Redesigning a nanobody against a nuclear transport factor 2 family protein

Target sequence: MTSDERLSTAVDIYFRALHGCDGDLLDAVFHPTASLFDVDDGYVRVDPYPIWRQEVVSRPSPAAAGQQRDDNVVAVHWLSASCATVHVRLRILDQIFVDHLSFVLDDGRFRIVAKTWHLERTT

Starting nanobody, numbered sequentially along the chain: QVQLQESGGGLVQAGGSLRLSCKASGISLDLMKMTWYRQAPGKERELVALILDEEHSFTVDSVKGRFTISRDNVQNTVYLEMNNLKPEDTAVYYCNAKDLVRGKSYWGQGTQVTVSS

Here is the predicted structure of the unmutated complex.
Amino acid sequence: MTSDERLSTAVDIYFRALHGCDGDLLDAVFHPTASLFDVDDGYVRVDPYPIWRQEVVSRPSPAAAGQQRDDNVVAVHWLSASCATVHVRLRILDQIFVDHLSFVLDDGRFRIVAKTWHLERTT
Amino acid sequence: QVQLQESGGGLVQAGGSLRLSCKASGISLDLMKMTWYRQAPGKERELVALILDEEHSFTVDSVKGRFTISRDNVQNTVYLEMNNLKPEDTAVYYCNAKDLVRGKSYWGQGTQVTVSS
Repeated sequence: MTSDERLSTAVDIYFRALHGCDGDLLDAVFHPTASLFDVDDGYVRVDPYPIWRQEVVSRPSPAAAGQQRDDNVVAVHWLSASCATVHVRLRILDQIFVDHLSFVLDDGRFRIVAKTWHLERTT
Repeated sequence: QVQLQESGGGLVQAGGSLRLSCKASGISLDLMKMTWYRQAPGKERELVALILDEEHSFTVDSVKGRFTISRDNVQNTVYLEMNNLKPEDTAVYYCNAKDLVRGKSYWGQGTQVTVSS
């Protein structure tokens, strides 16, 4: 399996995890020490992955609402064969999010160590 | 109208204790992730503690064992109990509430904590 194939697999797990609000799939693609960041009203917010994971699993999922997946990769930027940033876009119910996902190769799998995100619009 | 109001700050000697409160009006805290941040003079605002529910909470390493976050859904209030305070804990403490469904958040105005040596 090439690095491109490994990264594509990890990104697909991420999309499936958010579409289903699936904690086991999130654990498969996130490094347990990961942190998530955004800016709200001019201030940086930080969520440790374990807490954000529980937030995701406790909310209504797009899959349970009968919504089809609506997600895509916008860009991939490789720093090396073992380190990449992926710009993604995805719909969660009536919200469109854009993320920068920082991936590192960890024991043969790409894992997210940081996410920065932004609510782009509501539909 | 949603409002968050922090209280309980003040001046305290090193080694002392304070309990901060964040009382919400216009929303029920049941559906919110509640977070305490702090900002010391000349520094960036930083995470201190957060609580999703009674089983899921987090405190940063620098205050672990000294600060405890809790919530009282009847009083619609979140608390930060701060023990063994140090001068480096001096900051304005801000409460943030994030809606678990829509992600919209609200900030309080902050309460000053000053720890003298």

Every structure and effect described here is computed, and none comes from a binding experiment.

Round 1. What would you expect if p.His56Tyr + p.Phe58Tyr + p.Leu100Arg were applied to the starting binder?

Prediction: Expect weaker binding, likely, so the starting design remains the current lead. In it, the binder's CDR2 residues His56 and Phe58 lie against target Gln54 and target Pro48 and Ile51, respectively, while CDR3 Leu100 rests on target Glu55. An arginine beside that glutamate might look attractive, but the variant cannot be placed reliably, so contacts do not explain the loss.

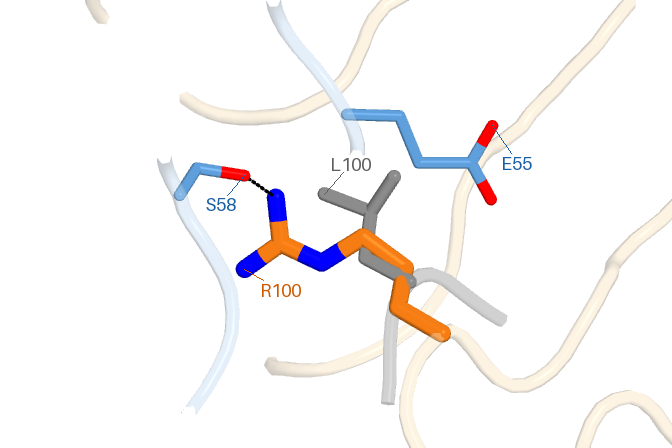
Binder change p.Leu100Arg near target Glu55 and Ser58, with the old side chain gray, the new one orange and target residues blue. Throughout, dashed lines are the polar contacts of just the one model drawn; only those that persist from model to model count as bonds in the text.

Round 2. Would the p.Lys98Leu + p.Leu100Ile variant bind more weakly or more strongly than the current lead?

Prediction: Probably neither; roughly equal, and the lead stays. The binder's CDR3 Lys98 forms a salt bridge with target Glu55 but sits near the like charge of target Arg45. Leucine would remove both attraction and repulsion, which may cancel, while isoleucine keeps position 100 hydrophobic. The variant's pose is too uncertain to confirm this.

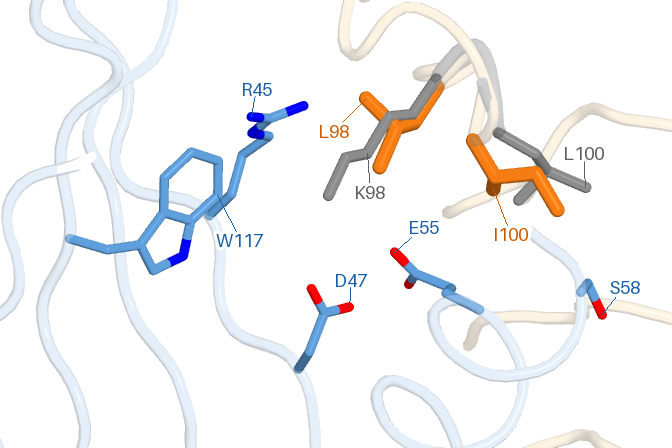
Binder changes p.Lys98Leu + p.Leu100Ile near target Arg45, Asp47 and Glu55.

Round 3. With p.Leu50Arg + p.His56Tyr, is binding tightened or loosened?

Prediction: Loosened, by the look of it, and both changes are dropped. The binder's CDR2 Leu50 makes a hydrophobic contact with Ile51 on a target helix, plausibly a poor place for a charge. However, tyrosine at binder position 56 also featured in round 1, and without a dependable pose neither change can be singled out.

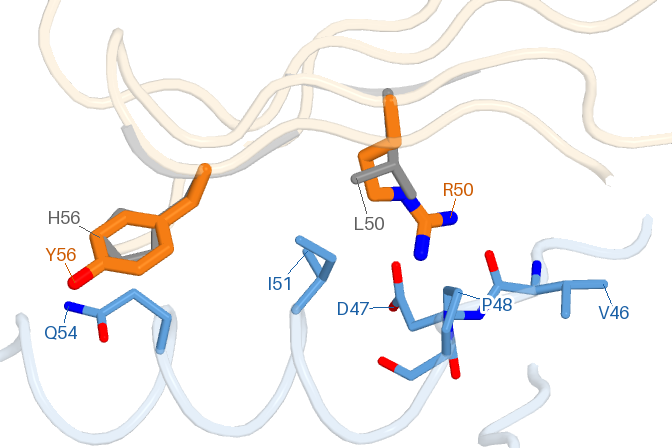
Binder changes p.Leu50Arg + p.His56Tyr, laid onto the earlier design's pose, near target Pro48, Ile51 and Gln54.

Round 4. Is p.Ser57Lys + p.Gly103Phe favourable or unfavourable for binding?

Prediction: Favourable, and this variant becomes the current lead. In the binder's CDR3, Gly103 only grazed target Arg45, whereas Phe103 settles against Phe97 and Trp117 on the target's strands. CDR2 Lys57, like the serine before it, just brushes target Ile51. The new aromatic contact is the likelier cause, though the changes are not separated. Binder Lys98 also switches its salt bridge from target Glu55 to Asp40.

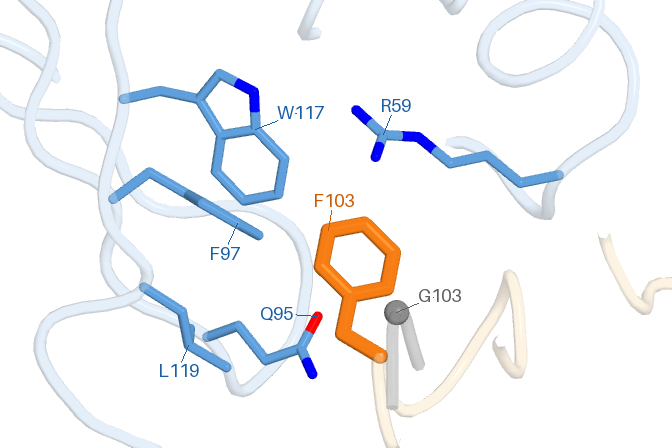
Binder change p.Gly103Phe near target Phe97, Trp117 and Leu119.

Round 5. What would you expect from applying p.Leu52Tyr to the current lead?

Prediction: Expect much weaker binding, likely, so leucine stays. The binder's CDR2 Leu52 nestles against Gln54 and Glu55 on the target helix. A long aromatic side chain may not fit there, although the variant yields no trustworthy pose to show a clash.

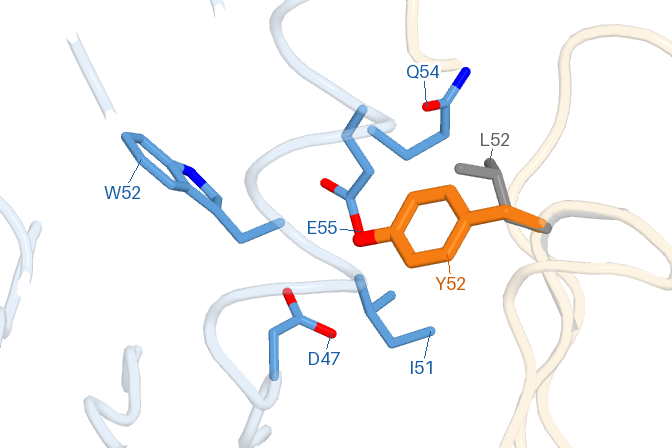
Binder change p.Leu52Tyr, laid onto the earlier design's pose, near target Ile51, Gln54 and Glu55.

Round 6. Would the p.Lys33Tyr + p.Leu52Trp variant bind more weakly or more strongly than the current lead?

Prediction: Far more weakly, most likely, and it is discarded. The binder's CDR1 Lys33 forms salt bridges with target Asp47 and Glu55, which tyrosine cannot make. Tryptophan adds still more bulk at binder position 52, which by analogy with round 5 could account for the loss alone. The new contacts cannot be modelled with confidence.

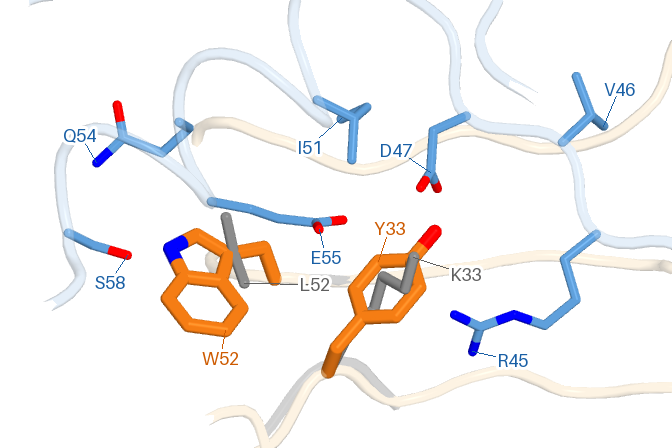
Binder changes p.Lys33Tyr + p.Leu52Trp, laid onto the earlier design's pose, near target Asp47, Gln54 and Glu55.

Round 7. With p.Lys98Arg, is binding tightened or loosened?

Prediction: Tightened, by the look of it, giving a new current lead. Binder Lys98 paired with target Asp40. Arg98 keeps that salt bridge, reaches target Asp38 too, and lies against target Asp40 and Arg45. Its broad guanidinium group probably spans the acidic patch better, outweighing the like charge that remains nearby. Binder Val101 also gains a backbone hydrogen bond to target Gln95.

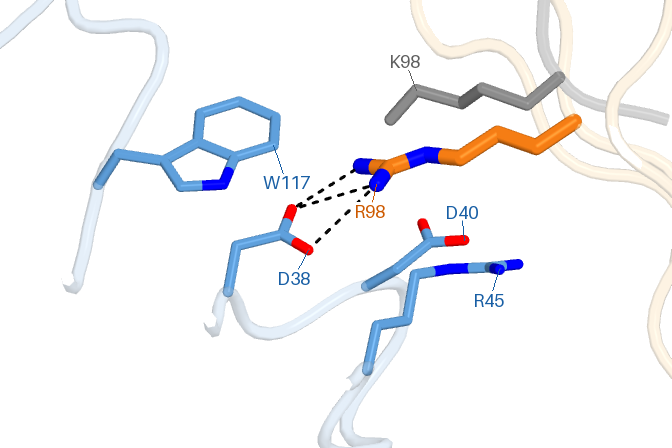
Binder change p.Lys98Arg near target Asp38, Asp40 and Arg45.

Round 8. Is p.Arg102Thr + p.Phe103His favourable or unfavourable for binding?

Prediction: Unfavourable, and neither change is kept. The binder's CDR3 Arg102 forms a salt bridge with Asp94 in a target loop, whereas Thr102 offers only a backbone hydrogen bond to target Gln95. Binder His103 still meets target Phe97 and Trp117, but with a smaller, more polar ring. Either difference could contribute.

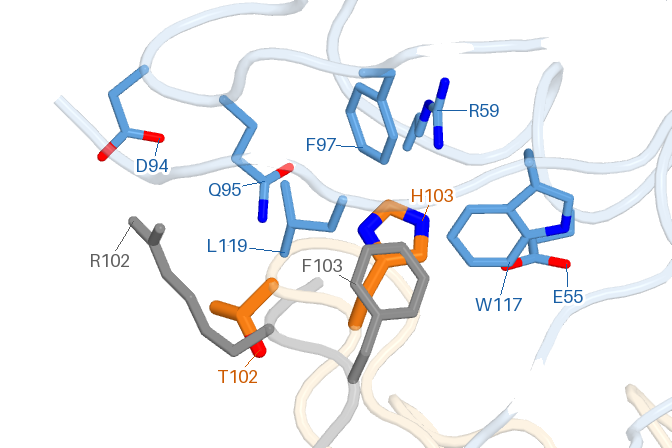
Binder changes p.Arg102Thr + p.Phe103His near target Asp94, Gln95, Phe97 and Trp117.

Round 9. What would you expect if p.Leu52Ser were applied to the current lead?

Prediction: Expect much weaker binding, likely, and the lead is unchanged. Binder Ser52 gives up leucine's contacts with target Gln54 and Glu55 and scarcely reaches target Ile51. Since serine and tyrosine each fare badly alone, the site appears to need a medium-sized hydrophobic side chain.

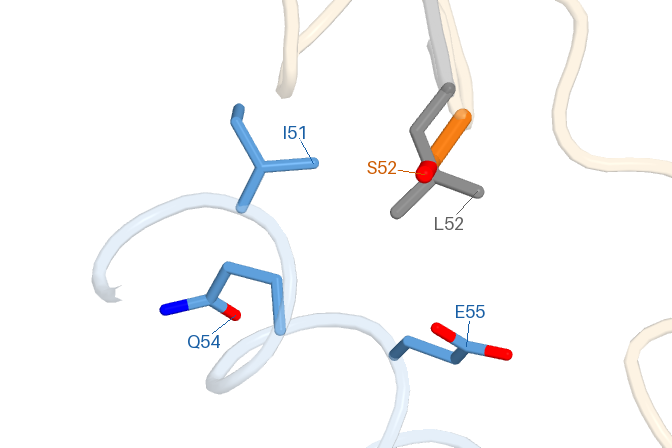
Binder change p.Leu52Ser near target Ile51, Gln54 and Glu55.

Round 10. Would the p.Lys57Gln + p.Phe103Leu + p.Ser105Thr variant bind more weakly or more strongly than the current lead?

Prediction: Far more weakly, most likely, so it is set aside. Binder Gln57 stays marginal to target Ile51, Leu103 still touches target Phe97 and Trp117, and CDR3 Thr105 retains serine's hydrogen bond to target Asp40. Elsewhere, binder Arg98 loses its salt bridge to target Asp40, and binder Asn96 its hydrogen bond to target Arg45. Losing the ring may subtly shift CDR3, but the contacts hardly explain so large a drop.

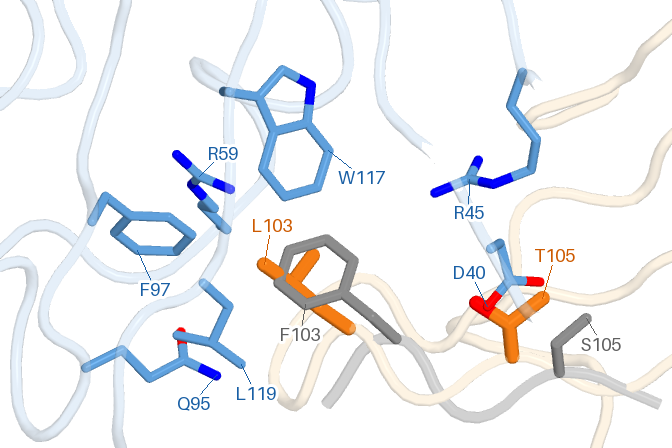
Binder changes p.Phe103Leu + p.Ser105Thr near target Asp40, Phe97 and Trp117.

Round 11. With p.Lys33Arg + p.Leu52Pro + p.Arg102Lys, is binding tightened or loosened?

Prediction: Greatly loosened, by the look of it, and nothing is carried forward. Binder positions 33 and 102 keep the positive charges that paired with target Asp47 and Glu55 and with target Asp94, respectively. Proline is the natural suspect, since it removes the sensitive Leu52 and constrains the binder's backbone, but there is no reliable pose to check.

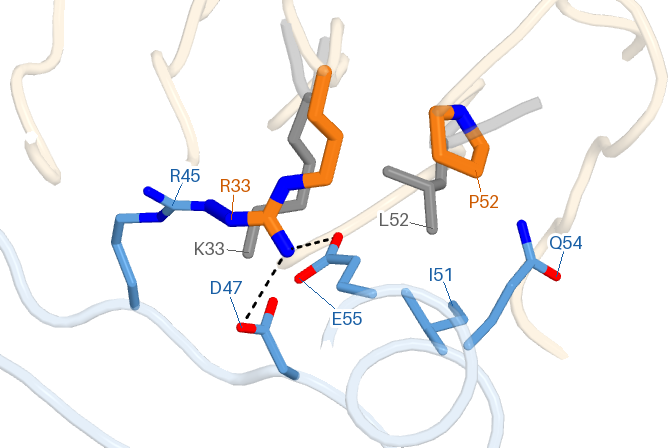
Binder changes p.Lys33Arg + p.Leu52Pro near target Asp47, Gln54 and Glu55.

Round 12. Is p.Leu50Met + p.Arg98Glu favourable or unfavourable for binding?

Prediction: Strongly unfavourable, so the lead stands. Glutamate puts a negative charge where binder Arg98 paired with target Asp38 and Asp40, making repulsion a reasonable inference. Methionine is a milder swap for binder Leu50 against target Ile51. Its share is unknown, and the variant's placement is uncertain.

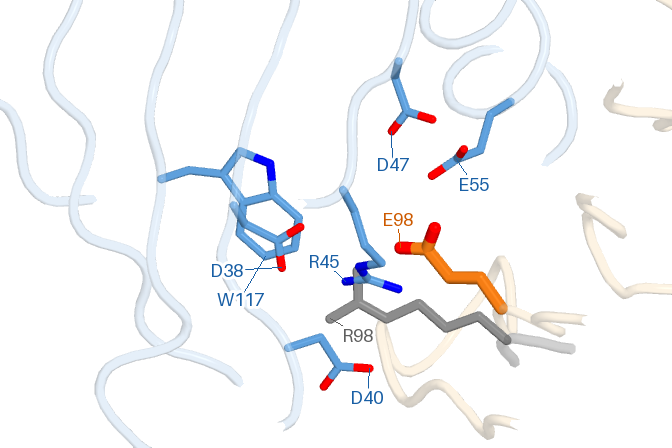
Binder change p.Arg98Glu near target Asp38, Asp40 and Arg45.

Round 13. What would you expect from applying p.Lys33Phe + p.Phe58Tyr + p.Ser105Met to the current lead?

Prediction: Expect much weaker binding, likely, and all three are dropped. Binder Phe33 trades salt bridges for contact with target Arg45, Asp47 and Ile51, while Tyr58 remains on target Pro48. Binder Met105 presses against target Asp40 and Arg45 without serine's hydrogen bond, and binder Arg98 exchanges target Asp40 for Asp47 and Glu55. Bulky nonpolar groups may suit this charged surface poorly.

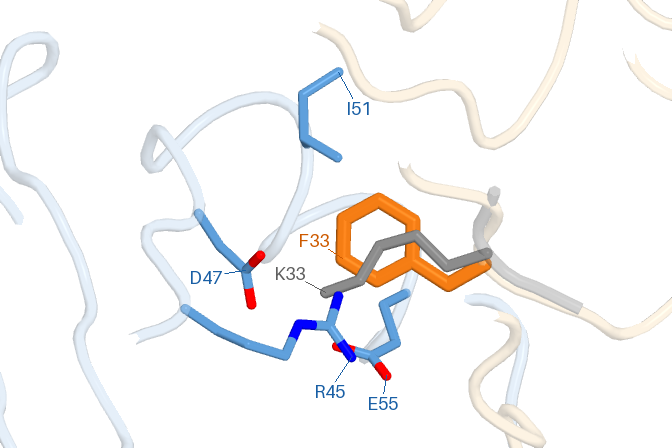
Binder change p.Lys33Phe near target Arg45, Asp47, Ile51 and Glu55.

Round 14. Would the p.Asn96Tyr + p.Phe103Leu variant bind more weakly or more strongly than the current lead?

Prediction: Far more weakly, most likely, and it is not kept. The binder's CDR3 Tyr96 preserves asparagine's hydrogen bond to target Arg45 and adds one to target Asp40, yet binder Arg98 loses its salt bridge to that aspartate. Binder Leu103 again touches target Phe97 and Trp117. The resemblance to round 10 suggests that leucine is a poor substitute for the ring, though it is never tried alone.

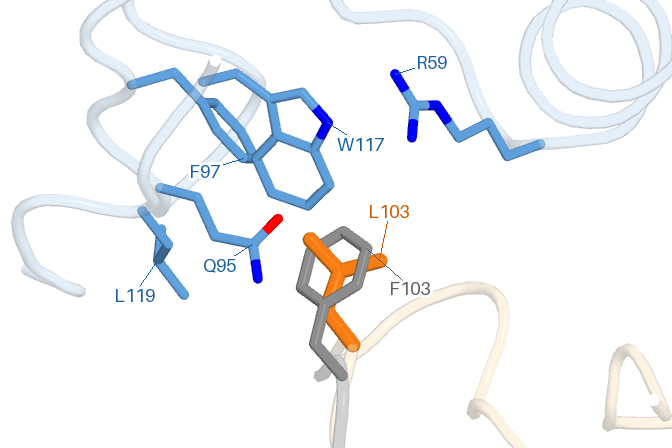
Binder change p.Phe103Leu near target Phe97, Trp117 and Leu119.

Round 15. With p.Thr35Ser + p.Val101Leu, is binding tightened or loosened?

Prediction: Tightened, by the look of it, and the variant becomes the current lead. Binder position 35, in CDR1, hardly meets target Arg45 before or after. CDR3 Leu101 skims target Pro60 and Gln95, without valine's backbone hydrogen bond to the latter. These contacts do not explain the gain. It may be indirect, since binder Phe58, Asn96 and Ser105 now sit closer against target Ile51, Arg45 and Asp40, respectively.

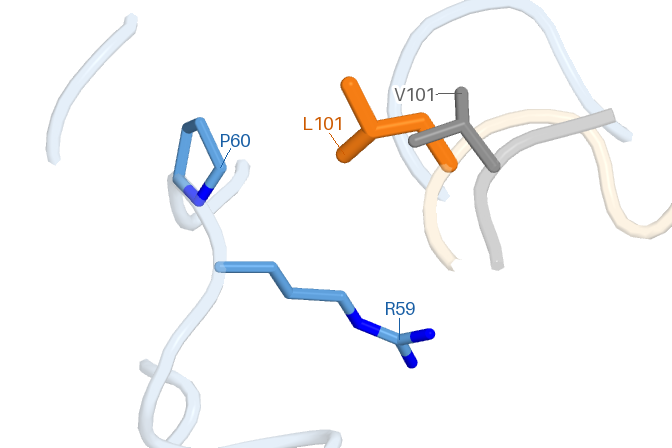
Binder change p.Val101Leu near target Arg59 and Pro60.

Round 16. Is p.Lys33Ser + p.Phe58His + p.Leu100Ile favourable or unfavourable for binding?

Prediction: Favourable, and all three are carried forward. Binder Ser33 gives up the salt bridges with target Asp47 and Glu55, but replaces a like-charge encounter with target Arg45 by a hydrogen bond, perhaps a worthwhile trade. Binder His58 keeps target Pro48 while losing Ile51, and Ile100 stays on target Glu55. Binder Leu101 and Arg102 gain contact with target Arg59 and Gln95, respectively, although some hydrogen bonds elsewhere disappear. No single change can be credited.

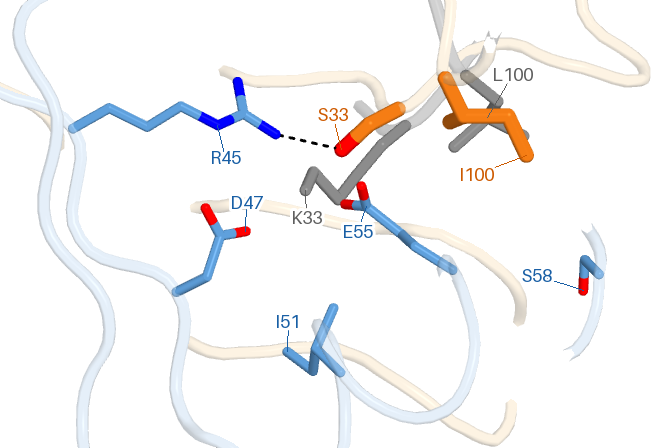
Binder changes p.Lys33Ser + p.Leu100Ile near target Arg45, Asp47 and Glu55.

The best design overall carries p.Lys33Ser + p.Thr35Ser + p.Ser57Lys + p.Phe58His + p.Lys98Arg + p.Leu100Ile + p.Val101Leu + p.Gly103Phe. It is predicted to bind far better than the start, with a confidently modelled interface.

Final sequence: QVQLQESGGGLVQAGGSLRLSCKASGISLDLMSMSWYRQAPGKERELVALILDEEHKHTVDSVKGRFTISRDNVQNTVYLEMNNLKPEDTAVYYCNARDILRFKSYWGQGTQVTVSS

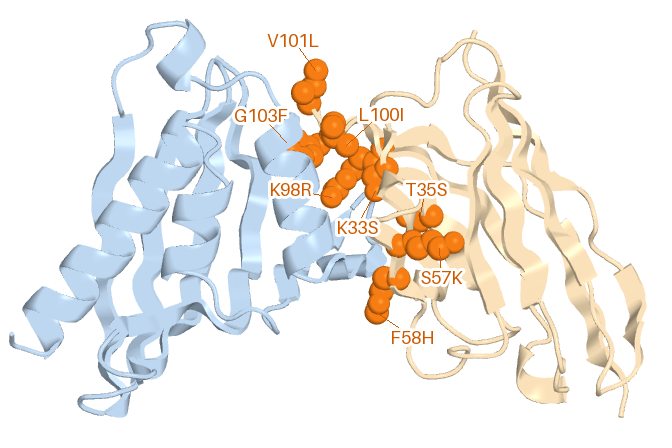
The whole final complex, with the target pale blue, the binder pale orange and the side chains that differ from the start as orange spheres.

What, then, does this target want? The clearest evidence comes from single changes: the predictions favour binder Leu52 against target Gln54 and Glu55, and binder Arg98 at the acidic patch, where it finally pairs with target Asp38. Combined changes also favour binder Phe103 against target Phe97 and Trp117, Arg102 opposite target Asp94, and a small polar residue at binder position 33 beside target Arg45.

Supporting contacts in the final model come from hydrophobic binder Leu50 and Ile100 on target Ile51 and Glu55, respectively, from binder His56 and His58 along target Ile51, Gln54 and Pro48, and from binder Ser105 hydrogen-bonding to target Asp40. Binder framework residues Arg45 and Trp107 rest on target Tyr43.

The predictions argue against replacing binder Leu52 with anything tried here. Less firmly, because these came in combinations, they discourage a negative charge at binder position 98, aromatics at 33, tyrosine at 56 or 58, and leucine or histidine at 103.